# A nanobody against a CGNR zinc finger protein

Our target is a CGNR zinc finger protein from Kribbella, or possibly one domain of it. The site spans helices near its N-terminus, the adjoining loops, and a cysteine-rich region toward its C-terminus.

Here is the target: MSRVPTADPLLGFVLDFCNTYDLLEDPPDRLSMPLVARLADRSELPPPGLADDDLERVRAVRNQLYEVFAADSMDAQIGVLNRLFDSYGATPRLVERRSTSAALGTSAPRLAATGGSDPVARLAVASADALARAIAEGAGDRLRTCAGDPCRCVYVDRSKANRQRYCCELCNDRMASAAYRRRKAD

And here is the starting binder, a 120-residue nanobody: QVQLQESGGGLVQAGGSLRLSCAASGSTSDIKVTGWYRQAPGKEREQVAGIFSDGDTLYADSVKGRFTISRDNDTVYLQMNSLKPEDTAVYYCAASHGFLATSPHHYRYWGQGTQVTVSS

Predicted structure:
Amino acid sequence: MSRVPTADPLLGFVLDFCNTYDLLEDPPDRLSMPLVARLADRSELPPPGLADDDLERVRAVRNQLYEVFAADSMDAQIGVLNRLFDSYGATPRLVERRSTSAALGTSAPRLAATGGSDPVARLAVASADALARAIAEGAGDRLRTCAGDPCRCVYVDRSKANRQRYCCELCNDRMASAAYRRRKAD
Amino acid sequence: QVQLQESGGGLVQAGGSLRLSCAASGSTSDIKVTGWYRQAPGKEREQVAGIFSDGDTLYADSVKGRFTISRDNDTVYLQMNSLKPEDTAVYYCAASHGFLATSPHHYRYWGQGTQVTVSS
């Protein structure tokens, strides 16, 4: 049974991070280390500690994470994530839950994969861990890429029917208008 | 999912004020940014203001000092003071699940729009 994933600031960060490559923008690749740091800060995540010369390695991580959203099956998603964990030296750790509630007296730690001392590896493993948790909750089929040509944005289908095809209402409207015009021209 | 409903538009003389409201309903807990866009006839939709879930705000240069965005629970307000004829547009509320909210297509949900007309 498909489930909407639990609210998770790290999952939200992964979506924003992947969407720094966006074919509806000019230029389409807006990745920079200051942007990644800003996205992490707004998601209440620790500073990533990335330097400008990490850019190409971070771009590679973004592309690997994108493959999880583009995958055609849970087996393919698992394969991508396990290769990420292996490549970046993931190790298990108990971590404190990131919570904004004042009633945190009930917060329990969670098991997470972590990437050691290399900031790029920490980014890769933490991001992959967030996607792995969503899949483990039964939300893997909700991790998608937009069907709107030329958009490639990633999103999570949060709808009850689990049939969302586009990342946003504007892409939906753009594609509906284009389809109407093609049928009318016939 | 999330439904957005704008209200508070209307006709006002230059120099006047209006307060727009955007009421959000549905599954609103995962909204990270709520913003106001506007579109005048023949122009592209442009960002006016935004408010992040942490309370940080942003404004277009053309409205700084005149407009104030604020939030109370699931309702976002746009206080528009010292209105000018060039502020005439349809104003749209929009909401995003992510913080990368630099273009209209980053906003998953949109309201129907409310007309603001500023007469000279």

Numbering runs sequentially along each chain, not by an antibody scheme. Every structure is a computer model, and every effect on binding is predicted from those models rather than measured. Substitutions are always in the binder, and each variant is built on the running best and compared with it.

## CDR2 and CDR3 across the site

We begin with Phe52 to Tyr and Arg108 to His. Phe52, in CDR2, rests against target Arg42. Arg108, in CDR3, hydrogen-bonds to target Gln164 and pairs backbone to backbone with Glu169. Together, the substitutions enhance predicted affinity, and this variant becomes the running best. Tyr52 keeps a ring against Arg42, while His108 only grazes target Cys167, Cys168 and Glu169. These contacts don't explain the gain, and we cannot credit either substitution alone.

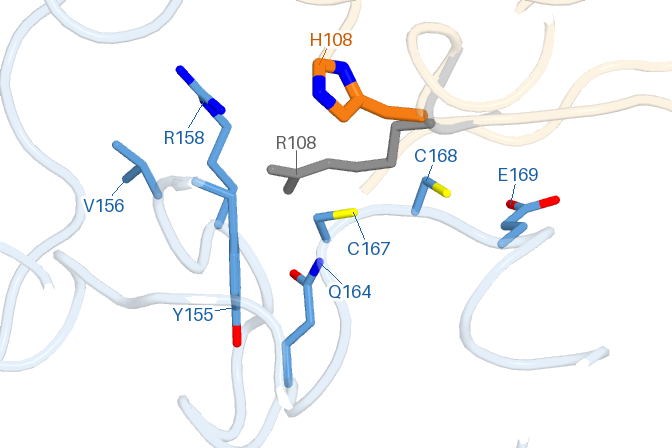
Arg108 to His near target Gln164, Cys167, Cys168 and Glu169, with the old side chain gray, the new one orange and target residues blue. Only one of the repeated predictions is pictured each time, with dashes for its possible hydrogen bonds; the text goes by what most predictions agree on, which may be fewer bonds.

Now take Phe99 to His with Tyr107 to Trp, both in CDR3. Phe99 lies against target Arg42 and Ser43, its backbone bonded to Asp16; Tyr107 brushes target Cys168. Seemingly, this variant's predicted affinity is lower than that of the running best. His99 adds a hydrogen bond to the Arg42 backbone but loses the Ser43 contact, and Trp107 still just brushes Cys168. Position 99 may prefer a greasier ring, though the tryptophan could also be responsible.

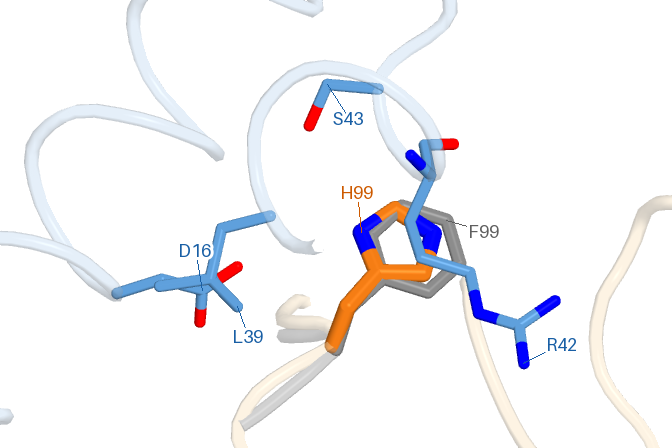
Phe99 to His beside target Asp16, Leu39, Arg42 and Ser43.

## CDR1 at position 28

Thr28 to Ile changes a residue with no lasting target contact. The variant's modelled grip is about as tight as before. Isoleucine makes no lasting contact either, so its extra hydrophobic surface presumably has nothing to bury against. We keep threonine.

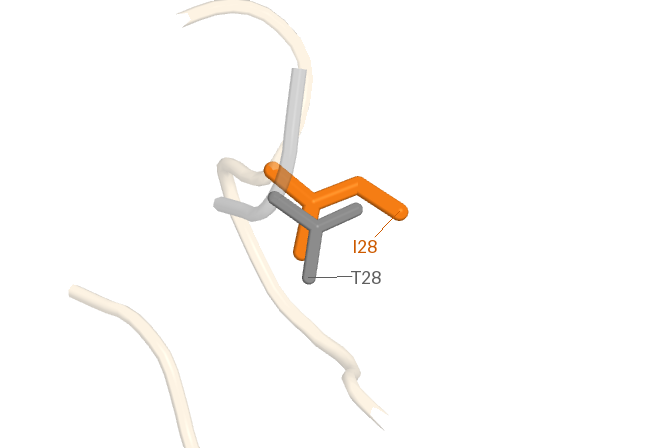
Thr28 to Ile, with no target residue close enough to draw.

## Around the target's Asp16 and Arg42

Next is Leu100 to Met in CDR3. Leucine nestles against target Asp16, Asn19 and Thr20, and its backbone hydrogen-bonds to Asp16. The modelled complex is likely looser than with the running best. Methionine keeps the Asp16 interactions but loses Asn19 and Thr20. Its flexible, unbranched chain probably fits this spot less well than leucine's shape does.

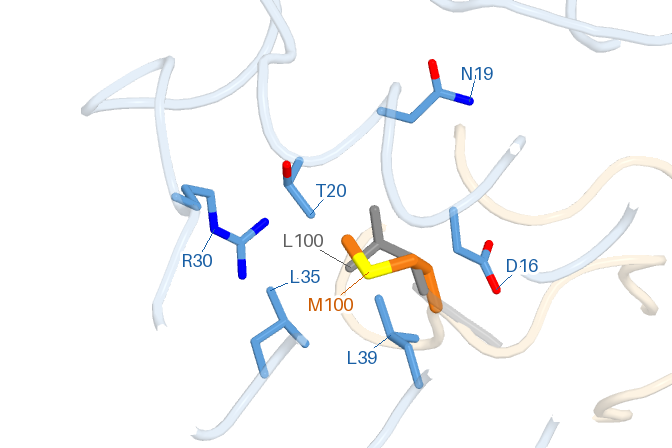
Leu100 to Met near target Asp16, Asn19, Thr20 and Leu39.

Consider Asp56 to Lys with Tyr107 to Val. Asp56, in CDR2, forms a salt bridge with target Arg42, while Tyr107 skims target Cys168. Predicted affinity goes down sharply. Lys56 pairs with target Asp41 instead, and Val107 remains marginal. Despite some new contacts nearby, binder Asp54 loses its own bridge to Arg42, and Leu100 its backbone bond to Asp16. The charge reversal plausibly disrupts the acidic cradle around Arg42, although it is not tested alone.

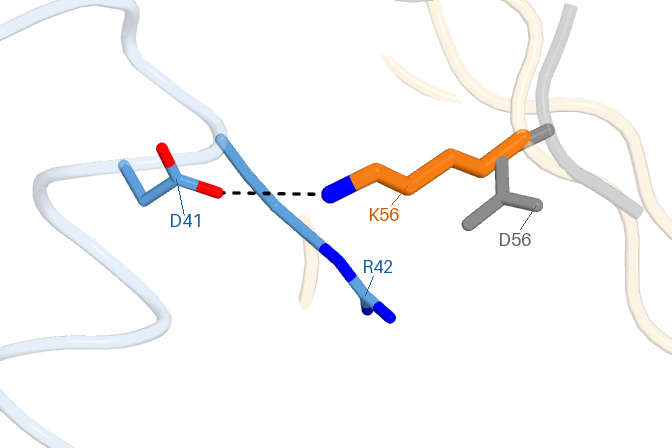
Asp56 to Lys beside target Asp41 and Arg42.

## CDR3 along the target's loops

His108 to Phe replaces the histidine that grazes target Cys167, Cys168 and Glu169. What this does to predicted binding is weaken it. Yet phenylalanine settles against target Gln164, Cys167 and Cys168 and makes the backbone bond with Glu169. The contacts don't account for the loss, a reminder that more contact need not mean a better design.

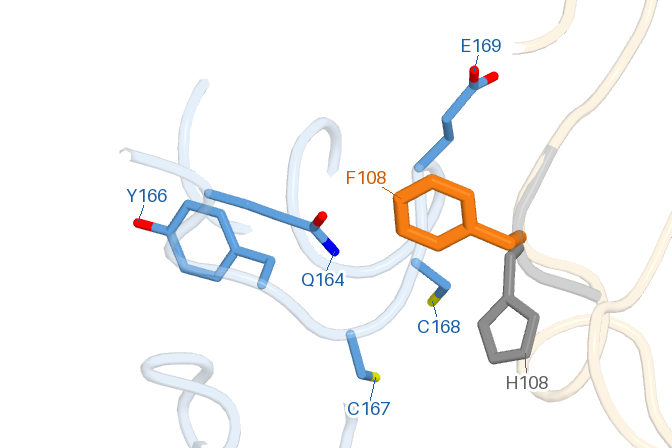
Phe replacing His108 near target Gln164, Cys167, Cys168 and Glu169.

His106 to Arg alters a residue that hydrogen-bonds to target Asp22. The substitution is roughly neutral with respect to predicted affinity. Arginine forms a salt bridge with Asp22 and leans on Asn19, and binder Thr102 gains a hydrogen bond to target Glu25. Perhaps the cost of ordering and desolvating a long, charged side chain cancels the benefit. Histidine stays.

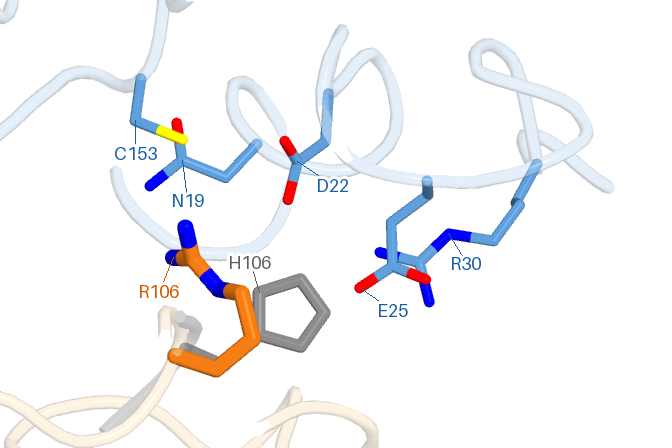
His106 to Arg near target Asn19, Asp22 and Glu25.

Now we pair Tyr107 to Trp with His108 to Arg; both existing residues sit lightly against the target around Cys168. This variant's computed affinity appears far lower than the running best's. Trp107 remains peripheral, and Arg108 regains the backbone bond with target Glu169 but not the original bond to Gln164. The contacts offer little explanation. Both variants containing Trp107 fare worse, but each carries another substitution.

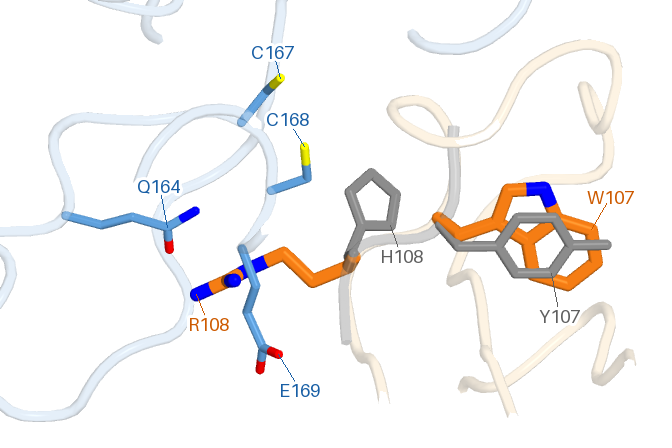
Tyr107 to Trp and His108 to Arg near target Gln164, Cys167, Cys168 and Glu169.

## The target's helical face

Phe99 to Gln removes the ring lying against target Arg42 and Ser43. The variant's predicted grip is looser than before. Glutamine touches target Asp16, Leu39 and Arg42 and hydrogen-bonds to Ser43, but neighboring Leu100 loses its backbone bond to Asp16 and its contact with Thr20. As with histidine, a more polar side chain seems a poor exchange for phenylalanine, which may help seat the loop.

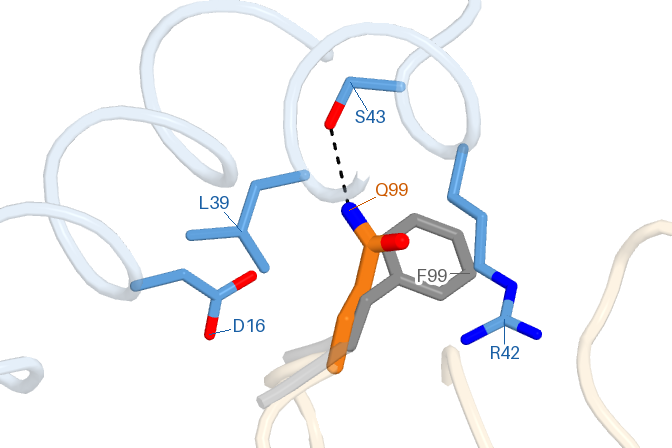
Phe99 to Gln among target Asp16, Leu39, Arg42 and Ser43.

Next come Tyr52 to Ile and Leu100 to Val. Tyr52 lies against target Arg42, and Leu100 against Asp16, Asn19 and Thr20. The modelled complex is likely much looser than with the running best. Ile52 still meets Arg42, but without a ring to face its positive charge. The shorter Val100 keeps the backbone bond to Asp16, but its side chain now meets target Leu39 instead. Binder Thr102 also loses a hydrogen bond to target Arg30. Either substitution could be costly.

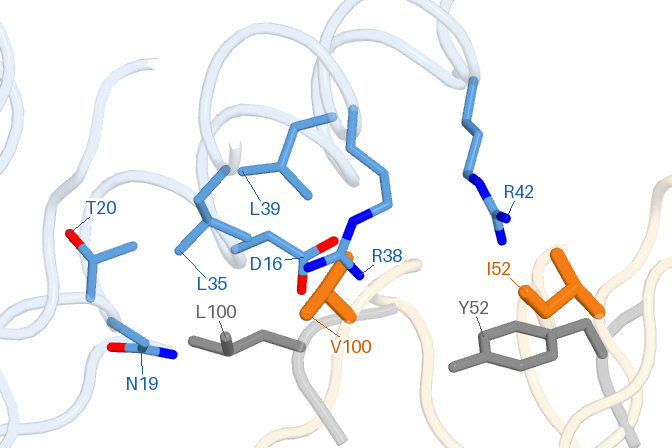
Leu100 to Val and Tyr52 to Ile near target Asp16, Asn19, Thr20, Leu39 and Arg42.

## The target's acidic loop

Take His105 to Asp with His108 to Asp. His105 hydrogen-bonds to target Asp22 and lies along Leu24 and Glu25; His108 skirts target Glu169. Predicted affinity goes down steeply. The nanobody adopts a different pose, in which neither aspartate holds a contact. Repulsion from the target's carboxylates is a reasonable suspect.

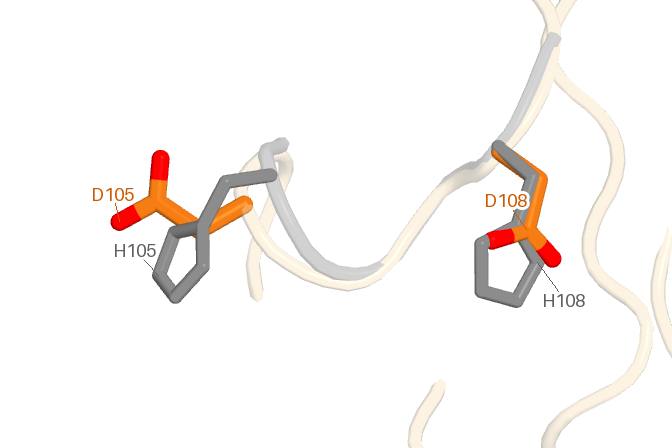
His105 to Asp and His108 to Asp, with the old binder laid onto the new pose and no target residue close enough to draw.

Then we have Ser103 to Arg with Tyr109 to Phe. Ser103 hydrogen-bonds to target Glu25, while Tyr109 has no stable contact. The pair greatly weakens predicted binding. Arg103 does form a salt bridge with Glu25, and Phe109 just reaches target Glu169, so the cause is not evident from the contacts. Arginine may be too bulky here, or the tyrosine hydroxyl may support the nanobody's own structure.

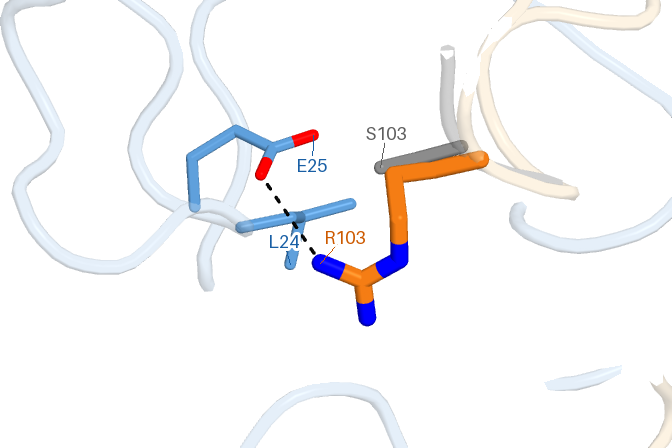
Ser103 to Arg beside target Leu24 and Glu25.

## CDR1 and CDR3 at the edges of the site

Lys32 to Tyr changes a CDR1 residue with no persistent target contact. The substitution enhances predicted affinity, giving a new running best. Tyrosine hydrogen-bonds to the backbone of target Asp8 and rests against Pro9; aromatic rings often pair well with proline. Binder Gln1 and Asp30 also gain contacts with target Arg158. Leu100 lets go of Asn19 and Thr20, but the new anchor apparently outweighs that.

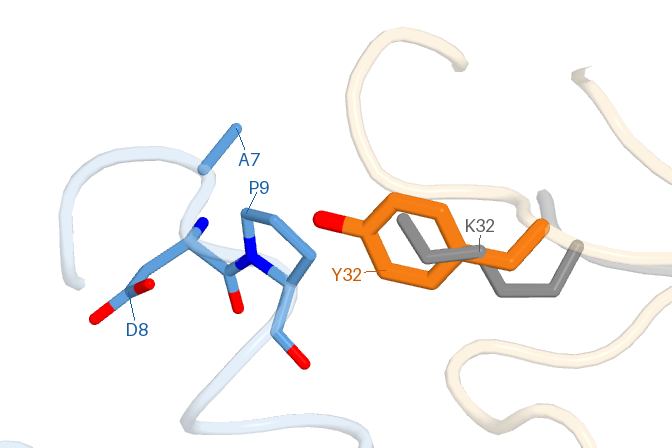
Lys32 to Tyr beside target Ala7, Asp8 and Pro9.

His106 to Ser trims a residue that now only brushes target Asp22, Glu25 and Arg30. Seemingly, this variant's predicted affinity is higher, and we carry it forward. Serine makes no lasting contact, while neighboring His105 moves from target Glu25 to Cys171. Removing a bulky, weakly engaged side chain may let the loop settle, though arginine's earlier neutrality suggests that size is not the whole story.

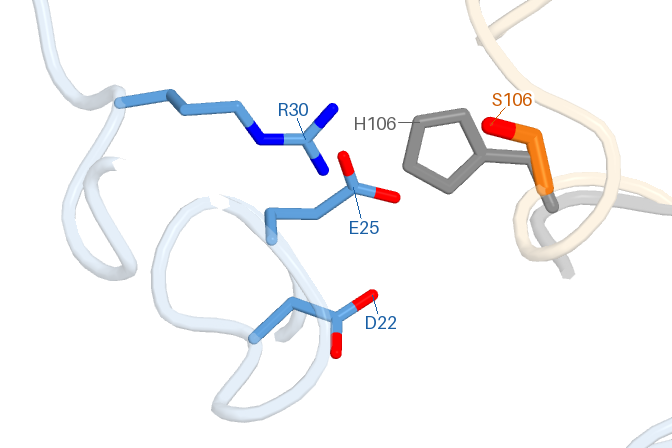
His106 to Ser near target Asp22, Glu25 and Arg30.

Tyr32 to Lys removes the ring that engages target Asp8 and Pro9, this time with Ser106 in place. The variant's modelled grip is looser than before. Lysine again finds no partner, binder Phe99 loses target Pro9 and Gly12, and Asp30 loses Ala7. Leu100 regains Asn19 and Thr20, seemingly without making up the difference. This supports a real role for Tyr32 in the models.

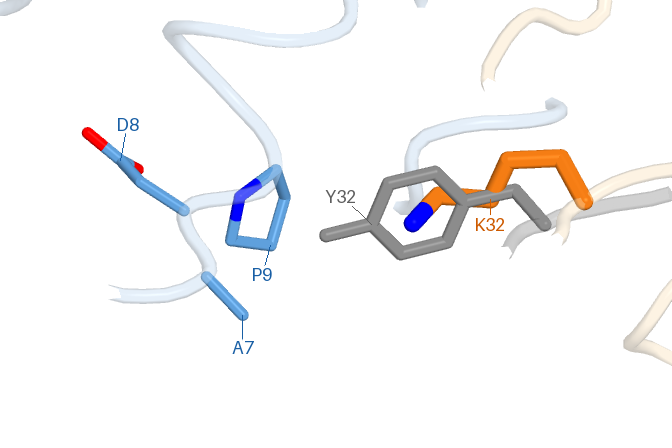
Tyr32 to Lys beside target Ala7, Asp8 and Pro9.

## What this target wants

The best design overall carries Lys32 to Tyr, Phe52 to Tyr, His106 to Ser and Arg108 to His. It is predicted to bind far better than the starting nanobody, and its interface is modelled with confidence.

Its sequence is: QVQLQESGGGLVQAGGSLRLSCAASGSTSDIYVTGWYRQAPGKEREQVAGIYSDGDTLYADSVKGRFTISRDNDTVYLQMNSLKPEDTAVYYCAASHGFLATSPHSYHYWGQGTQVTVSS

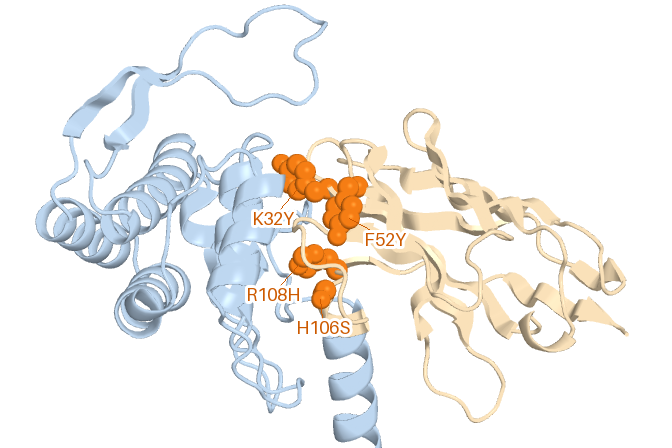
The final complex, with the target pale blue, the binder pale orange and side chains that differ from the start as orange spheres.

The predictions favor surrounding target Arg42 with acids at binder positions 54 and 56 and an aromatic ring at 52. They favor Phe99 and Leu100 against the helical face, with their backbones bonded to target Asp16, and Tyr32 against target Pro9.

Along the acidic loop, the favored design uses modest polar side chains: binder Thr102, Ser103 and His105 bond to target Arg30, Glu25 and Asp22 respectively, while Ser106 stays clear. Binder Gln1, Asp30 and His97 hold target Arg158. His108, preferred to phenylalanine, joins framework Trp110 in backbone bonds to target Glu169.

The predictions argue against polar replacements at 99 and methionine at 100. More tentatively, because these come only in pairs, they disfavor lysine at 56, isoleucine at 52, valine at 100, arginine at 103, acids at 105 and 108, and replacing Tyr107. Above all, an added salt bridge or hydrogen bond does not by itself promise tighter predicted binding here.